Interface edits in a minibinder against an Alcanivorax Nudix hydrolase

The target was a Nudix hydrolase from Alcanivorax. Its site consisted mostly of an arginine-rich loop, together with a short stretch of strand and nearby loop and helix residues. The structures and the effects on binding were all computed, so they are plausible estimates and not measurements.

Target sequence: MSNHEPVLLVSRHNHPRGSCQRGRMQRQRLIHRASYVVVQDLAGRVCVQKRADDKHFYPGGWDLAAGGVMRPDESPAANLSRELFEELGVQRHFRRWQWFWFANPHHRVWGALARVTVCPRAVSLSDEVVAVDWLPARQALALENATPDTRVALSLLLASRR

Starting binder, 89 residues: NDDDIEDLVEDGLIASDDLQVIIQELVYNNKGDKEAKKVLKKLEKEFKKELKKAEKAVKEKDFKGFLKHFIKLIIIVIKALIYLLKRRQ

Structure prediction before any mutation:
Amino acid sequence: MSNHEPVLLVSRHNHPRGSCQRGRMQRQRLIHRASYVVVQDLAGRVCVQKRADDKHFYPGGWDLAAGGVMRPDESPAANLSRELFEELGVQRHFRRWQWFWFANPHHRVWGALARVTVCPRAVSLSDEVVAVDWLPARQALALENATPDTRVALSLLLASRR
Amino acid sequence: NDDDIEDLVEDGLIASDDLQVIIQELVYNNKGDKEAKKVLKKLEKEFKKELKKAEKAVKEKDFKGFLKHFIKLIIIVIKALIYLLKRRQ
Repeated sequence: MSNHEPVLLVSRHNHPRGSCQRGRMQRQRLIHRASYVVVQDLAGRVCVQKRADDKHFYPGGWDLAAGGVMRPDESPAANLSRELFEELGVQRHFRRWQWFWFANPHHRVWGALARVTVCPRAVSLSDEVVAVDWLPARQALALENATPDTRVALSLLLASRR
Repeated sequence: NDDDIEDLVEDGLIASDDLQVIIQELVYNNKGDKEAKKVLKKLEKEFKKELKKAEKAVKEKDFKGFLKHFIKLIIIVIKALIYLLKRRQ
């Protein structure tokens, strides 16, 4: 997503509050929405996605969920589907998700958390994803360079399953 | 009521995605058997075609049409499973 593309802004209570360019949202650490799709195979292994070395945030790190920033006129279901397809080439429909809050010095975001099962052979990587691996959830959480927001997302998913 | 029917149909579309995973796994797990792979790939193609019809029915709020397509999706998966059971005999 380019720095000129519009992104949805929300309040601390996740209420829509207009939009701005992605670059401004990042520079001013504005609150936005993003998707977090935990992708699993039938055995329950988690798809972890390697980030390119030239990424602005967490270069060469692992994402434990697929996703991205939501556009102003984009529903959470539409964003979950679009981001999954853009990153992993898999078309899925979404109806339900769990909202979670994430903040660190760089980002403030309301995440839409969902889980899907896919066939690993159906995955087709975009240029944004260098590689994928399929790990048991505990091993995915233990990855030293996992992105902090997707680590929270996977942790929350596993806790809701008990 | 109409809200309950819409919820059921949307859940059915998600279940259709799960059925697609099953047929994809059947193709992969039998890739070493050229005859089985050929039969299963044909069934997967039929599944993809029928899934597009099911998606269109949901978009057009044709809930009875969706049900017909969903049943066909189930039948395709059952055909694949029966084929494999007979082949393993």

The binder laid its first helix across the site. Binder residues D7 to D17 faced the target loop carrying R92, H93, R95 and R96, while V21 to Y28 met target L42, T117, V118, C119 and R121. Each mutant was made from, and compared with, the best design so far, called the parent.

The first mutant was D7E/D17Y/E25L. In the parent, D7 formed a salt bridge with target R95, D17 lay against R92 and hydrogen-bonded to the side chain and backbone of H93, and E25 rested on L42 and C119. Predicted affinity sank far below the parent's. The binder took a different pose, with Y17 on target R92 and T117, E7 grazing R121 and L25 grazing H93. Loss of the aspartate's hydrogen bonds may have let the helix shift, though no edit was isolated.

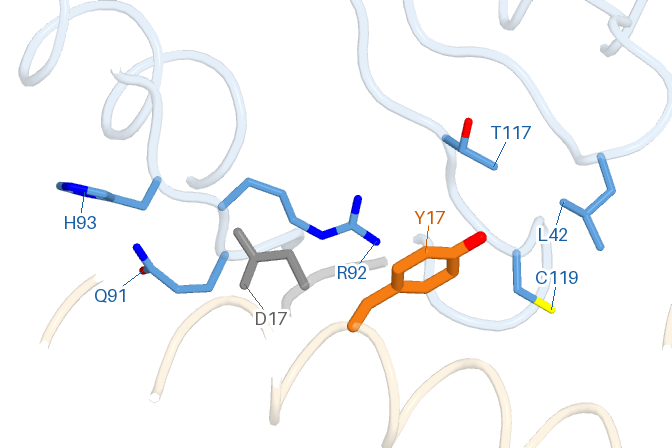
D17Y, with the old side chain in gray, the new one in orange, and target residues including R92, H93 and T117 in blue. The close-ups each come from a single predicted structure, whose polar contacts are dashed; the description keeps to bonds found in a majority of the models.

E10K/I14V/Y28G altered three first-helix residues: E10 had leaned on target R95, I14 on H93 and R95, and Y28 on R121. The modelled grip loosened greatly, and no reliable pose emerged. Lysine could have been repelled by R95, while glycine removed the aromatic ring and tends to destabilize helices.

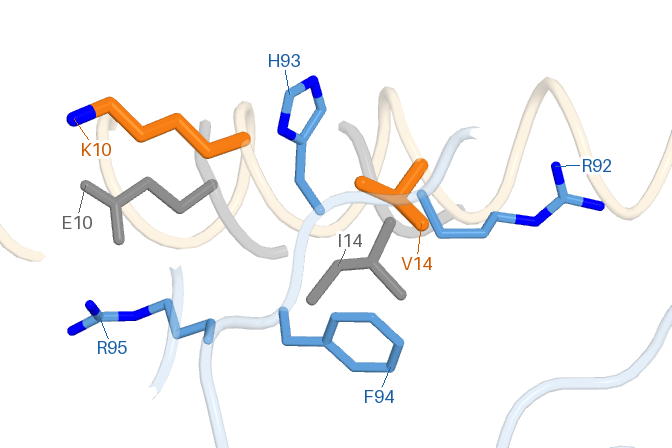
I14V and E10K beside target R92, H93, F94 and R95.

I14E/E25T/Y28E replaced the isoleucine on target H93 and R95, the glutamate on L42 and C119, and the tyrosine on R121. In the prediction, the binder became much less sticky. It could not be placed with confidence, which suggested that extra carboxylates near arginines did not make up for the lost packing.

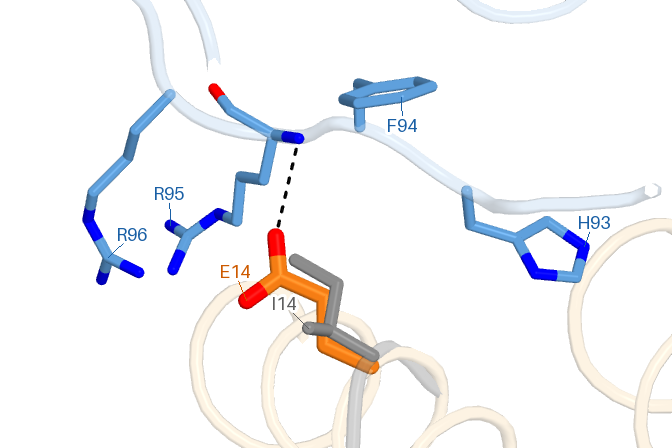
I14E beside target H93, F94, R95 and R96.

In Q24E/E55I, the original Q24 touched target C119, and E55, on the second helix, hydrogen-bonded to H93. The pair severely compromised predicted affinity. E24 kept C119 and added a salt bridge to target R92 and a backbone hydrogen bond to R121, and binder D7 gained a backbone hydrogen bond to R95. However, I55 met H93 without a hydrogen bond, and binder V21 left target V118. These losses may have outweighed the gains.

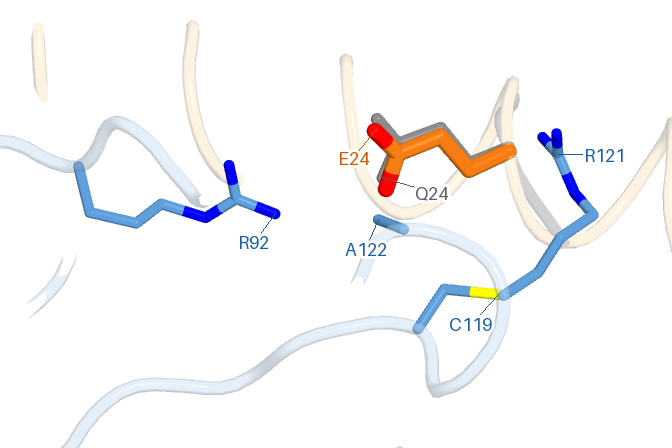
Q24E with target R92, C119 and R121.

E10R/Y28V changed the residues lying against target R95 and R121, respectively. According to the model, binding decreased sharply, with no dependable arrangement of the complex. Arginine facing arginine was a likely liability, as was a short, branched valine in place of a helical tyrosine.

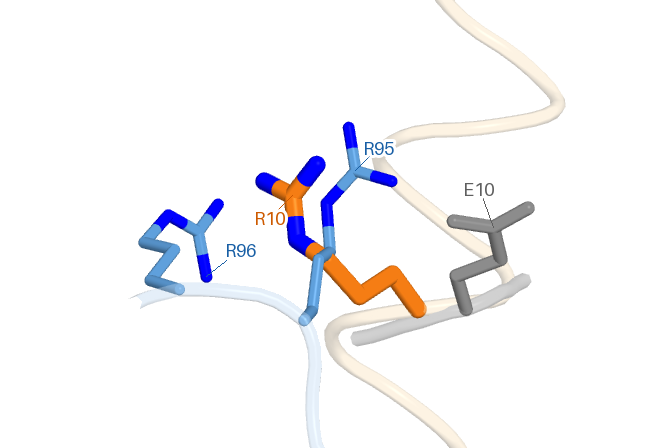
E10R, superimposed on the parent's pose, near target R95 and R96.

V21E/E25D involved V21, which nestled against target L42, T117 and V118, and E25, which touched L42 and C119. Computed affinity fell far below the parent's, and the pose was uncertain. Putting a charge into that largely nonpolar patch was probably costly, and the shorter aspartate may also have lacked reach.

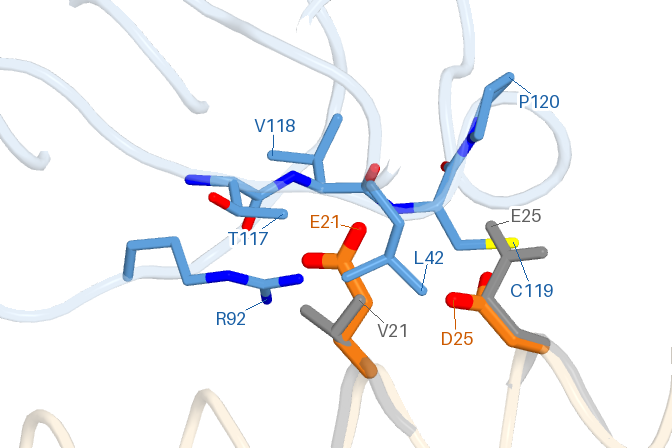
V21E and E25D, superimposed on the parent's pose, near target L42, T117, V118 and C119.

D7T/E25V removed two acids, the first paired with target R95 and the second lying on L42 and C119. The predicted grip loosened. T7 and V25 kept the same neighbours, but the salt bridge at position 7 disappeared. That was a plausible cause, although the valine could have contributed.

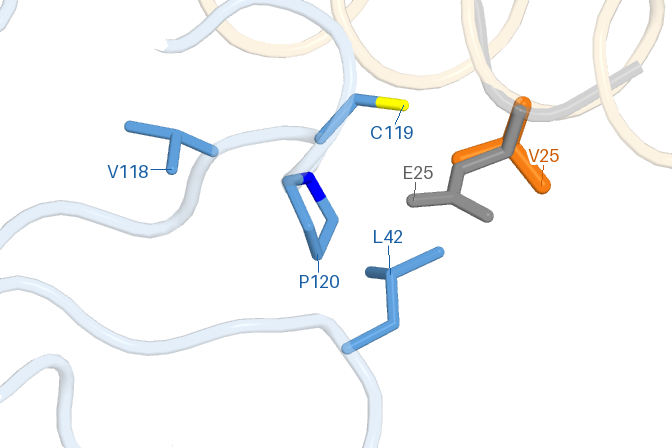
E25V with target L42, V118 and C119.

In I14V/L51K, I14 had contacted target H93 and R95, whereas L51, on the second helix, had no consistent partner. The edits made the binder stickier in the model, and this mutant became the parent. V14 stayed on H93 but no longer reached R95, and K51 only brushed H93. These contacts did not explain the gain, but valine at 14 was evidently acceptable here, pointing to the other edits as the likelier problem in E10K/I14V/Y28G.

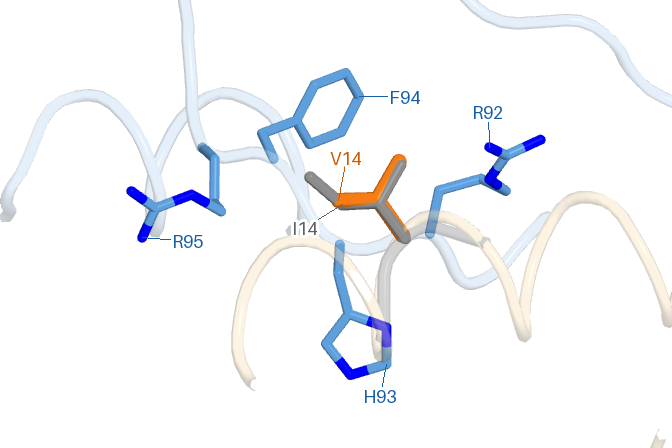
I14V beside target R92, H93, F94 and R95.

E10Q/K31R/V58A changed E10, which lay on target R95, along with loop residue K31 and second-helix residue V58, neither in regular contact with the target in this parent. The combination boosted predicted affinity and was carried forward. Q10 only skimmed R95, and R31 and A58 made no lasting contact, but binder E25 gained a salt bridge to target R121. That pairing may have helped, though it could not be traced to one edit.

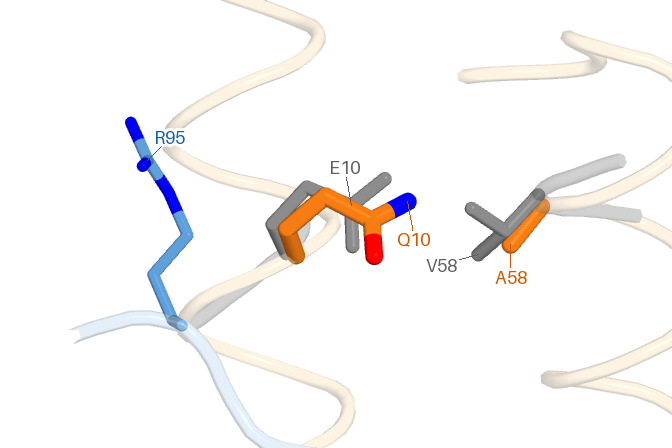
E10Q and V58A, shown with target R95.

N29T/F63Y/R87K altered one residue in the first helix and two in the third, none of which engaged the target steadily. According to the model, binding was about the same, and the parent was retained. The new side chains also stayed out of the interface, consistent with the neutral result.

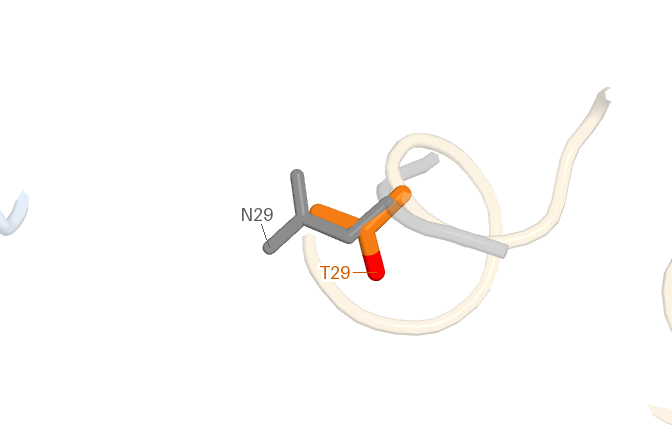
N29T, with no target residue near enough to draw.

L13Q/D17Y/E55L changed three residues that all touched target H93. D17 also hydrogen-bonded to it and by now formed a salt bridge with R92. Expected affinity dropped far below the parent's, and no trustworthy pose was found. As with the earlier D17Y mutant, disrupting the bonds to H93 was a likely cause.

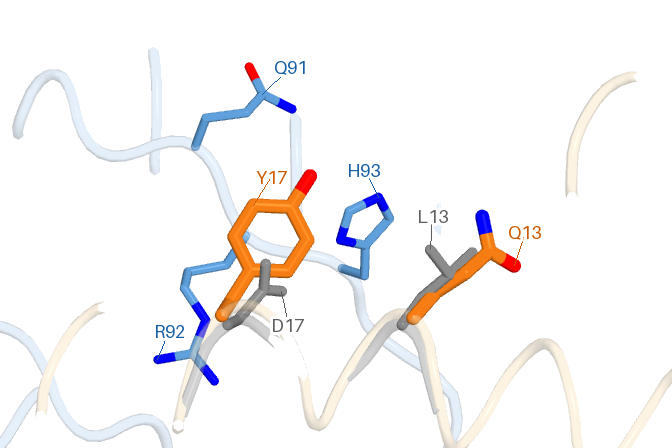
D17Y and L13Q, superimposed on the parent's pose, near target Q91, R92 and H93.

The binder was next altered by E6K/N29T/R88N, at two first-helix positions and one third-helix position without persistent target contacts. Its modelled grip tightened, and this mutant became the parent. The new residues found no steady partners either, but binder Q10 gained a hydrogen bond to the backbone of target F94. The benefit was presumably indirect. N29T had also appeared in a neutral mutant, and no single edit could be credited.

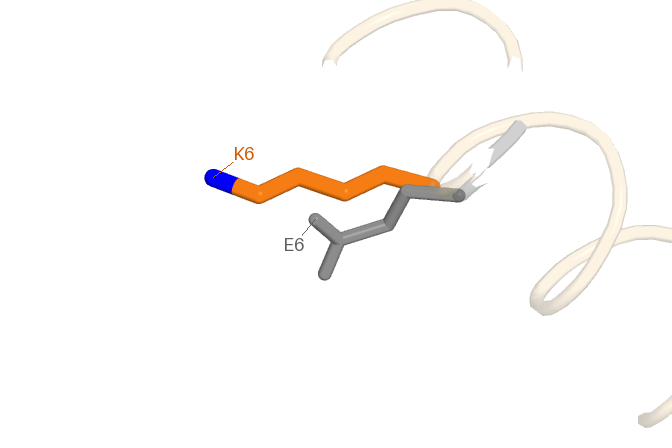
E6K, with no target residue near enough to draw.

In D18E/Q24E/Y28L, D18 had been paired with target R92, Q24 had touched C119, and Y28 had lain against R121. The edits compromised predicted affinity. E24 bridged to R92 and kept C119, L28 met C119 and R121, and E18 only grazed T117. Binder V27 and E44 picked up R121, but the D17–R92 and E25–R121 salt bridges and the V21–V118 contact were lost, and binder K51 came close to the like-charged R92. Both Q24E mutants thus gained R92 at position 24 and lost V118 at position 21, hinting that this bridge drew the helix out of a better seat.

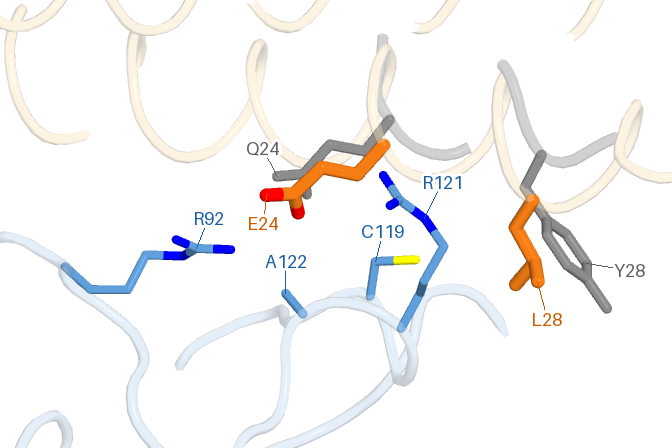
Q24E and Y28L with target R92, C119 and R121.

Q10V/D17N replaced Q10, which touched target R95 and bonded to the F94 backbone, and D17, which held R92 and H93. The binder was predicted to be far less sticky and had no well-defined placement. Valine's side chain cannot hydrogen-bond, and asparagine keeps aspartate's shape without its charge, so either edit could have weakened the hold on the loop.

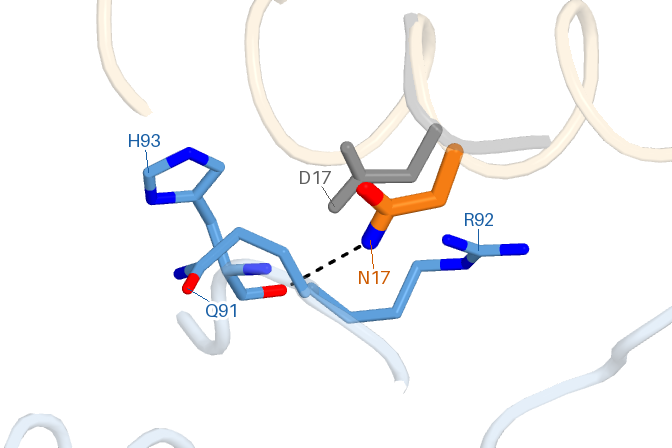
D17N beside target Q91, R92 and H93.

Q10E/V14A/Y28F changed the glutamine on target F94 and R95, the valine on H93 and F94, and the tyrosine on R121. According to the model, binding decreased greatly. E10 still touched R95 but lost the bond to F94, A14 made only glancing contact with R92 and H93, and F28 remained on R121. The missing hydrogen bond and an undersized alanine were the likeliest causes, though a role for the tyrosine hydroxyl was not excluded.

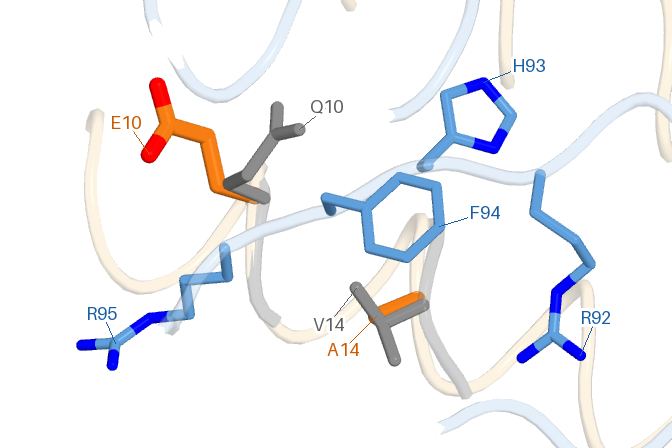
V14A and Q10E beside target R92, H93, F94 and R95.

The best design was the parent carrying E6K/E10Q/I14V/N29T/K31R/L51K/V58A/R88N. It was predicted to bind far better than the starting binder, with a confidently modelled interface.

Final sequence: NDDDIKDLVQDGLVASDDLQVIIQELVYTNRGDKEAKKVLKKLEKEFKKEKKKAEKAAKEKDFKGFLKHFIKLIIIVIKALIYLLKRNQ

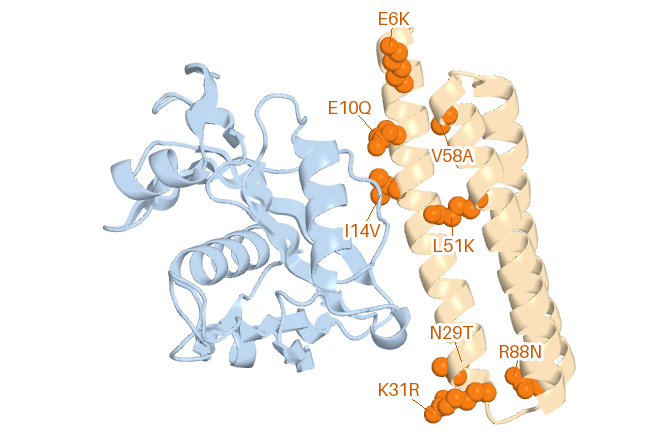
The final complex, with the target in pale blue, the binder in pale orange, and side chains that differ from the start as orange spheres.

Overall, the predictions favored a helix with acids placed to meet the target's arginines: binder D7 and D11 at R95, D11 also at R96, D17 and D18 at R92, and E25 at R121. D17 also hydrogen-bonded to target H93, which binder L13, V14 and E55 surrounded. The best design used a neutral glutamine at 10 to reach the target's F94 backbone, modest hydrophobic side chains at 14 and 21, the latter on L42, T117 and V118, glutamine at 24 on C119, and tyrosine at 28 on R121.

The predictions disfavored mutants that replaced binder D7, D17, E25, Y28 or E55, put a positive charge at 10, shrank 14 to alanine, or placed glutamate at 14, 21 or 24. Because edits always came in groups, these were patterns and not isolated effects. An added salt bridge did not guarantee better predicted binding, and the gains came from mutants with conservative interface edits or changes outside the main contacts.